# Nanobody edits against a putative nucleic-acid-binding protein

How can one binder cover exposed methionine and leucine side chains while also satisfying the arginines, glutamines and backbone groups among them? That is the problem posed by this site on a putative nucleic-acid-binding protein implicated in transcription termination, from Thermoanaerobacteraceae.

Target sequence: MKTKKVPMRMCLGCQQMKPKKELIRIVRRAKDSGVQVDLTGKVAGRGCYICRNVDCFEKAVKLKRIEKALEIPISEEIYQQLKREVQDEE

Starting nanobody (VHH): QVQLQESGGGLVQAGGSLRLSCAASAALSDLIVVGWYRQAPGKERAAAAAAGAGSPGIAADSVKGRFTISRDNAKNTVYLQMNSLKPEDTAVYYCAAGDIRDSDHSYWGQGTQVTVSS

Folding the sequences together gives this model.
């Protein structure tokens, strides 16, 4: 049976596959290697994903998984933006 | 690229056991996280068992204590041992793999049917 194309990605916190729409994307941009939170899903580059909750955010930060996934140091500004996003999301 | 193939599904009576296998086409490094997911008719695909590779996963309360995931790196295979099966466990079971350093991609098997009769 052909499976439906379901855009699933692994959360760096809990390491479970989740629908992409339930996750926050962080991207290292192809054009300049800058890192940003990607709320559109359209930014070209290498992405990684975290569930929209504090527990997954804290685990990913503690274990340095965003830095491991993007292979670049992550600025404090990006971490603070992510913290705000997971605290303000439903 | 990693190709995954599930096997071991079938028809079993309630209370029985099955062992599913997920064979990978390439070595499963410690950076690869593998988990089992299931999709019952009319339902969304959901996690069935803890993620492999030493990371706790989200297990559904209905399978807690009955399903066990294990990994044999020599055979590039991940197993799901399912005990005390119930009709509610009837579903297509999928294994899936993700790599932290390649997070824009996920790899899925084609699925294996498990049917539990009362």

All structures and binding effects described here are predicted by computation, and none is measured. Residues are numbered sequentially along each chain, not by an antibody scheme. Each round edits the best binder so far, called the reference, and only a variant that scores above it replaces it.

1. What does p.Ser103Gly do in CDR3? It scores far below the reference. The serine rests against target Cys48, whereas the glycine variant has no reliable predicted pose. Losing that packing, or making the loop more flexible, may be responsible.

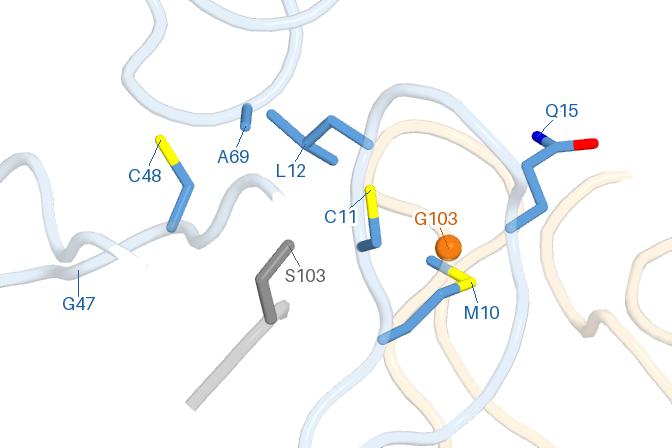
Edit p.Ser103Gly overlaid on the earlier pose, with the old side chain gray, the new residue orange and target residues, including Met10, Leu12 and Cys48, blue. In every panel, a dashed line is a polar contact in that particular model; the text goes by what most predictions agree on, which may be fewer bonds.

2. How does p.Ala96Asp fare at the base of CDR3? The variant scores far below the reference. Alanine just grazes target Met17, and with aspartate the binder cannot be placed confidently. A charge beside this nonpolar side chain is probably costly.

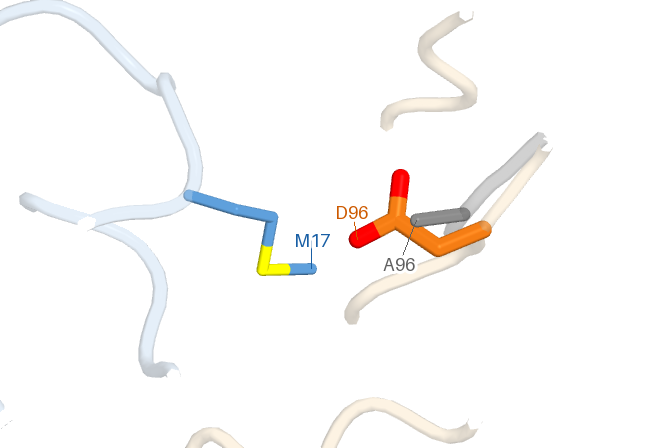
Edit p.Ala96Asp overlaid on the earlier pose, beside target Met17.

3. What follows from p.Ile32Leu in CDR1? It scores above the reference and is carried forward. Neither isomer holds a steady contact with the target here, so the contacts do not explain the gain.

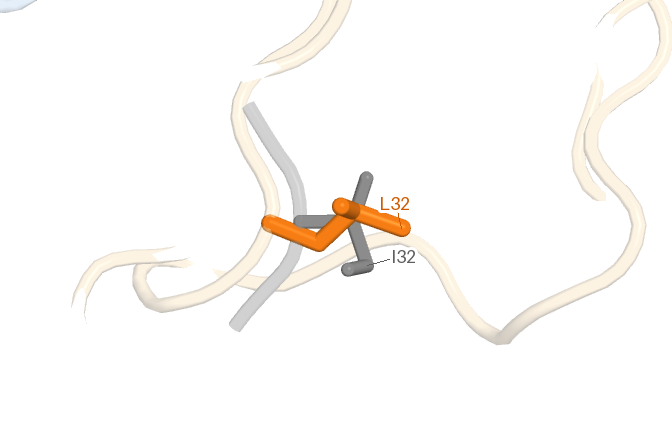
Edit p.Ile32Leu, with no target residue close enough to draw.

4. Where does the neighboring edit p.Leu31Lys land? It scores far below the reference. Leucine leans on target Lys68, and the lysine variant yields no dependable pose. Replacing that packing with two nearby positive charges is a likely cause.

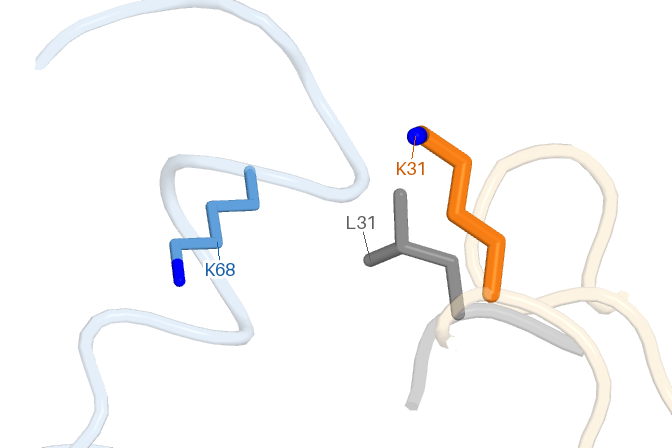
Edit p.Leu31Lys beside target Lys68.

5. What is the effect of p.Ala53Asn in CDR2? The design scores about level with the reference, so alanine stays. Neither residue engages the target steadily. A salt bridge appears elsewhere, between binder Arg101 and target Glu71, without a net benefit.

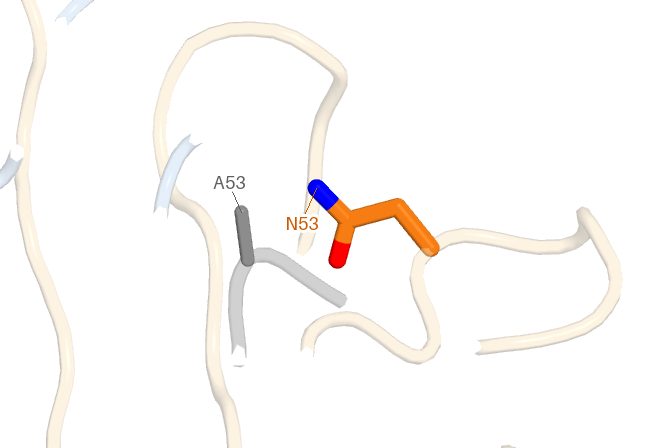
Edit p.Ala53Asn, with the old binder overlaid on the new pose and no target residue in range.

6. How does CDR3 respond to p.Gly98Leu? The result scores far below the reference. Glycine only brushes target Met10 and Met17, and leucine leaves the pose uncertain. There may be too little room for a side chain, or the loop may need glycine's backbone freedom.

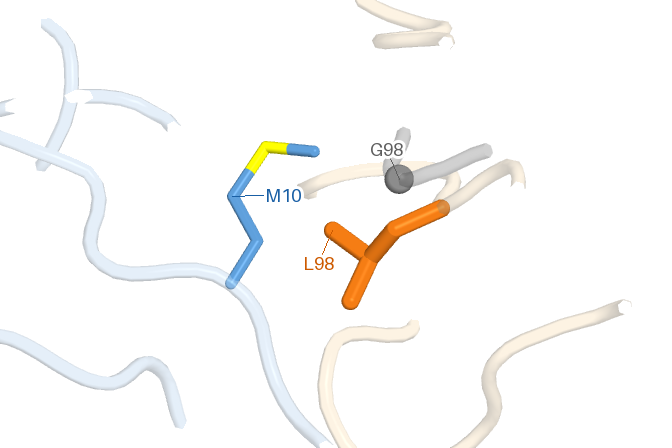
Edit p.Gly98Leu next to target Met10.

7. What happens with p.Ser106Pro, late in CDR3? This variant scores above the reference and replaces it. Serine hydrogen-bonds to the backbone of target Met8 and lies against Met17; proline gives up the bond and lies against both Arg9 and Met17. Binder Ser103 also gains packing with target Tyr49, while binder Asp104 loses its backbone hydrogen bond to target Arg9. Added packing and a stiffer loop plausibly outweigh the lost bonds.

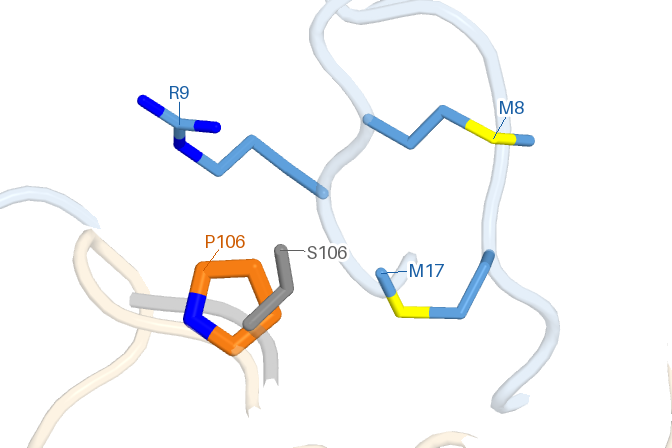
Edit p.Ser106Pro with target Met8, Arg9 and Met17.

8. How does p.Gly98Pro in CDR3 compare? It scores far below the reference. Proline presses on target Met10, which glycine hardly reaches, and binder Asp104 gains a salt bridge to target Arg9, but binder Ile100 loses target Ala69. Taken with the leucine result, this suggests that the loop's fit depends on glycine.

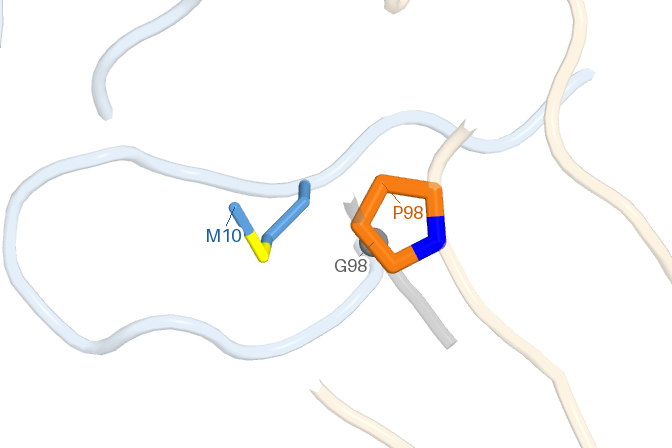
Edit p.Gly98Pro next to target Met10.

9. What comes of p.Ile100Val in CDR3? It scores roughly even with the reference and is not kept. Isoleucine contacts target Leu12, Arg65 and Ala69, while the shorter valine retains only Ala69. A new backbone hydrogen bond between binder Ala53 and target Gln15 may offset the loss.

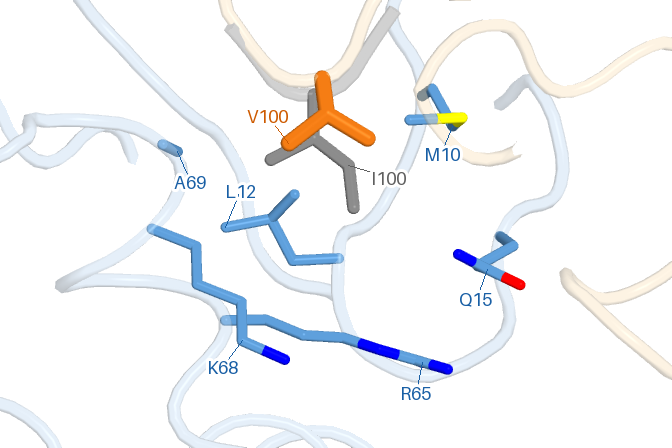
Edit p.Ile100Val among target Leu12, Arg65 and Ala69.

10. What does p.Ala51Ser do in CDR2? The variant scores on a par with the reference, which stands. Neither side chain has a lasting target contact. Binder Ile100 loses its packing with target Arg65, apparently at little cost.

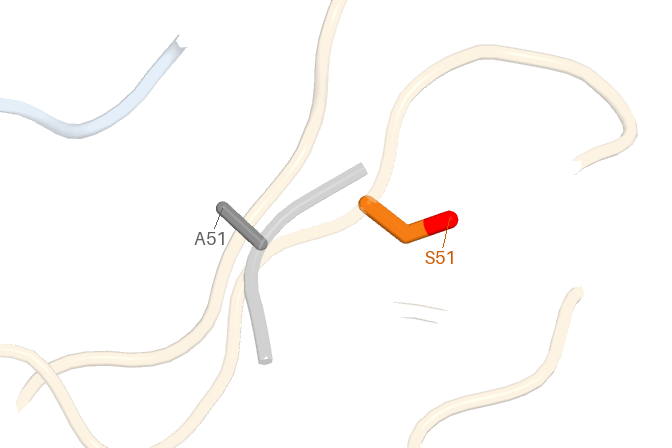
Edit p.Ala51Ser, with the old binder overlaid on the new pose and no target residue in range.

11. How does p.Leu31Asn/p.Ile100Ala, spanning CDR1 and CDR3, fare? The pair scores below the reference. Binder position 31 now has no steady contact as either residue. At position 100, packing against target Leu12, Arg65 and Ala69 dwindles to glancing contact with Met10, Leu12 and Ala69, although binder Asp104 gains a salt bridge to target Arg9. Lost nonpolar bulk is a likely cause, but neither edit is tested alone.

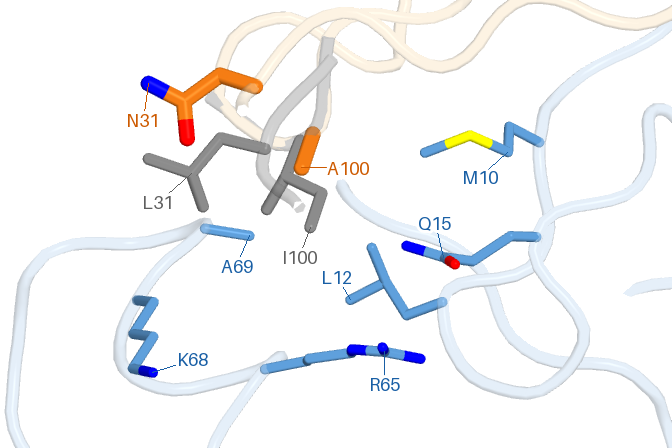
Edits p.Leu31Asn/p.Ile100Ala with target Leu12, Arg65 and Ala69.

12. Where does p.Pro106Asp in CDR3 leave the design? It scores far below the reference. Proline's ring sits against target Arg9 and Met17, while the aspartate variant has no trustworthy pose. The edit removes rigidity and brings a charge toward methionine, either of which could hurt.

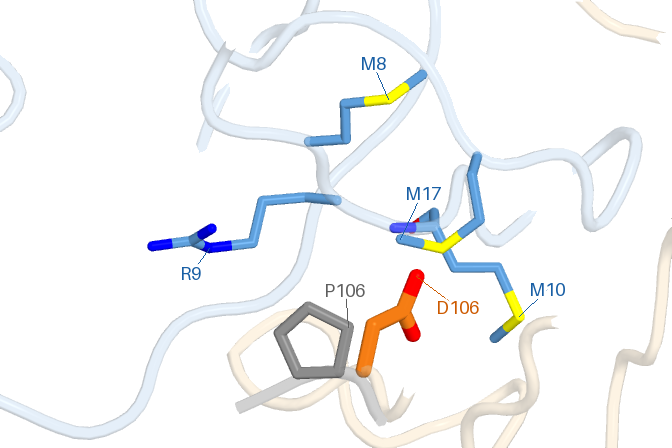
Edit p.Pro106Asp overlaid on the earlier pose, with target Met8, Arg9 and Met17.

13. What about p.Ile100Met/p.Pro106Asp, both in CDR3? Together they score far below the reference. Methionine keeps target Leu12 but trades Arg65 and Ala69 for Met10. Aspartate leaves target Met17, contacts Met8 and forms a salt bridge with Arg9, to which binder Asp104 regains a backbone hydrogen bond. Given round 12, losing proline for aspartate could account for the drop, even with the charge paired.

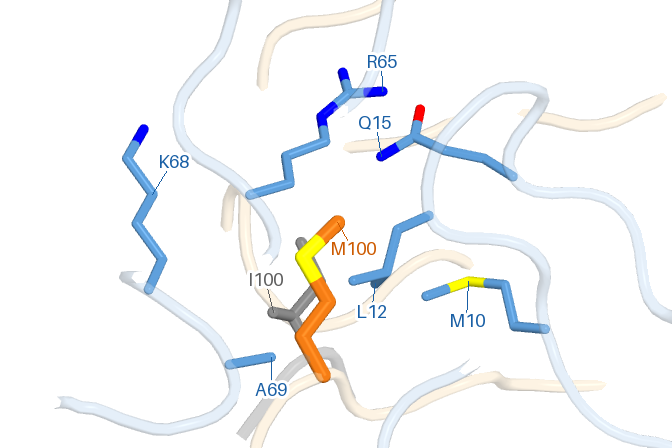
Edit p.Ile100Met among target Met10, Leu12, Arg65 and Ala69.

14. What results from p.Arg101Gly in CDR3? The design scores far below the reference. Arginine only skims target Arg46, Lys68, Ala69 and Glu71. With glycine the binder adopts a different pose, in which this residue makes a backbone hydrogen bond to target Arg9. Arginine may help to shape or orient the loop despite its light contacts.

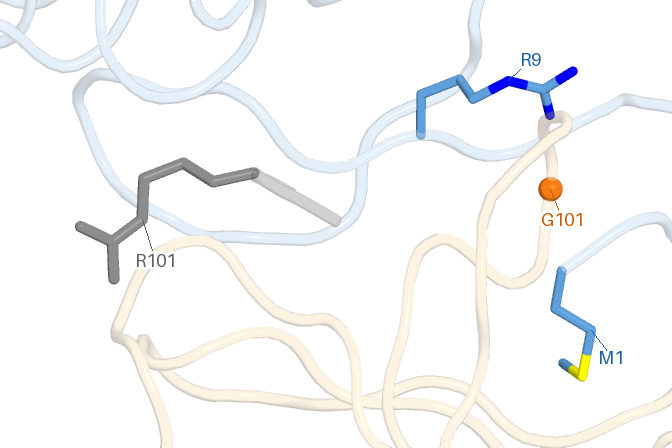
Edit p.Arg101Gly, with the old binder overlaid on the new pose, near target Met1 and Arg9.

15. How does p.Ala96Asp/p.Asp104Trp in CDR3 turn out? This combination scores far below the reference. Binder Ala96 packs against target Met17. Binder Asp104 forms a salt bridge with target Arg25, nestles against Gly47, and hydrogen-bonds to that residue's backbone and to Tyr49. The variant has no convincing pose. Tryptophan cannot reproduce this polar network, but p.Ala96Asp is damaging alone, so tryptophan's share is unknown.

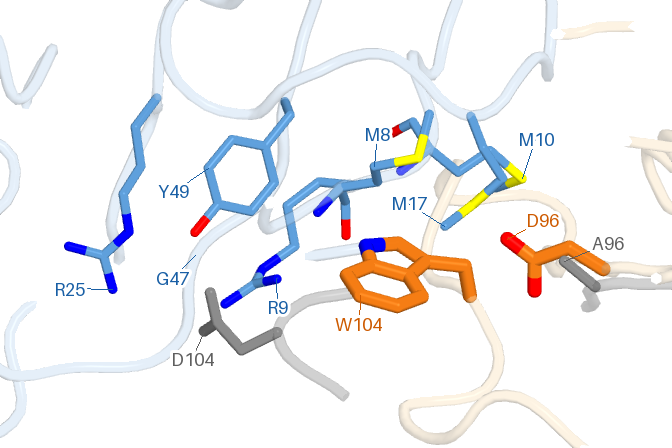
Edits p.Ala96Asp/p.Asp104Trp overlaid on the earlier pose, with target Met17, Arg25, Gly47 and Tyr49.

16. What does p.Val33Pro/p.Ser103Met do across CDR1 and CDR3? It scores above the reference, and both edits are kept. Proline retains valine's contact with target Gln15 but releases Met10. Where serine meets target Cys48 and Tyr49, methionine spans Met10, Leu12 and Cys48. Binder Leu32 now reaches target Met10, binder Asp104 recovers its backbone hydrogen bond to target Arg9, and binder Ile100 loses target Leu12. Better coverage of the nonpolar patch may explain the gain, though neither edit can be credited alone.

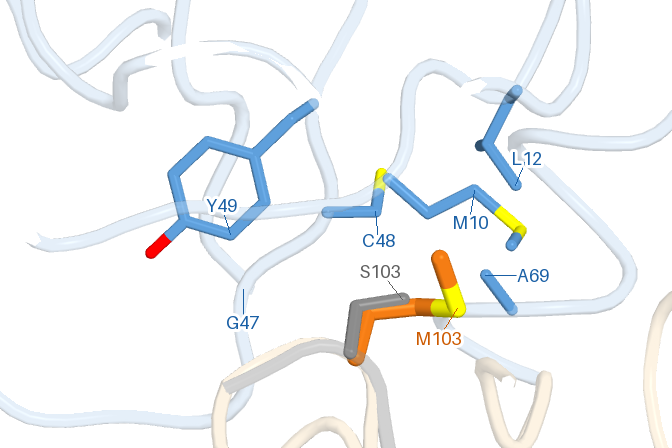
Edit p.Ser103Met among target Met10, Leu12, Cys48 and Tyr49.

The best design overall carries p.Ile32Leu/p.Val33Pro/p.Ser103Met/p.Ser106Pro. It scores far above the start, and its interface is predicted with confidence.

Final sequence: QVQLQESGGGLVQAGGSLRLSCAASAALSDLLPVGWYRQAPGKERAAAAAAGAGSPGIAADSVKGRFTISRDNAKNTVYLQMNSLKPEDTAVYYCAAGDIRDMDHPYWGQGTQVTVSS

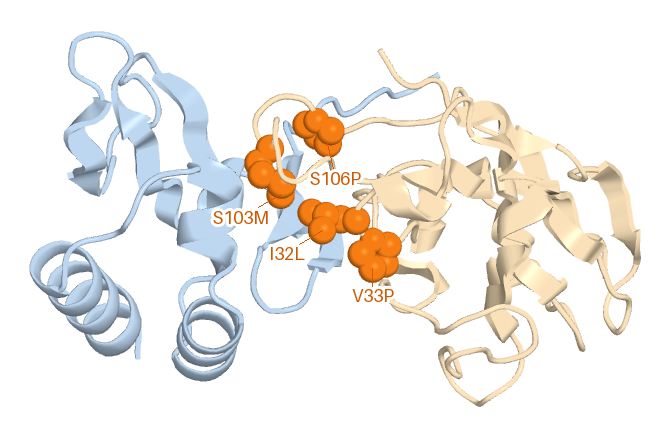
The final complex, with the target pale blue, the binder pale orange and side chains that differ from the start as orange spheres.

The predictions favor nonpolar coverage around a polar anchor. Binder Asp104 appears to be that anchor, engaging target Arg9, Arg25, Gly47 and Tyr49. Binder Leu32 and Met103 cover target Met10, with the methionine extending to Leu12 and Cys48, and binder Pro33 meets target Gln15. Binder Pro106 and framework Tyr37 and Trp108 gather around target Met17, while binder Arg45 and Trp108 contact target Met8. Binder position 100 suits a branched nonpolar side chain against target Ala69, and binder Arg101 pairs with target Glu71.

The predictions also favor keeping glycine at binder position 98, and avoiding aspartate at 96 or 106, lysine at 31, and glycine at 101 or 103. An added salt bridge or hydrogen bond is not, by itself, a reason to expect stronger binding at this site.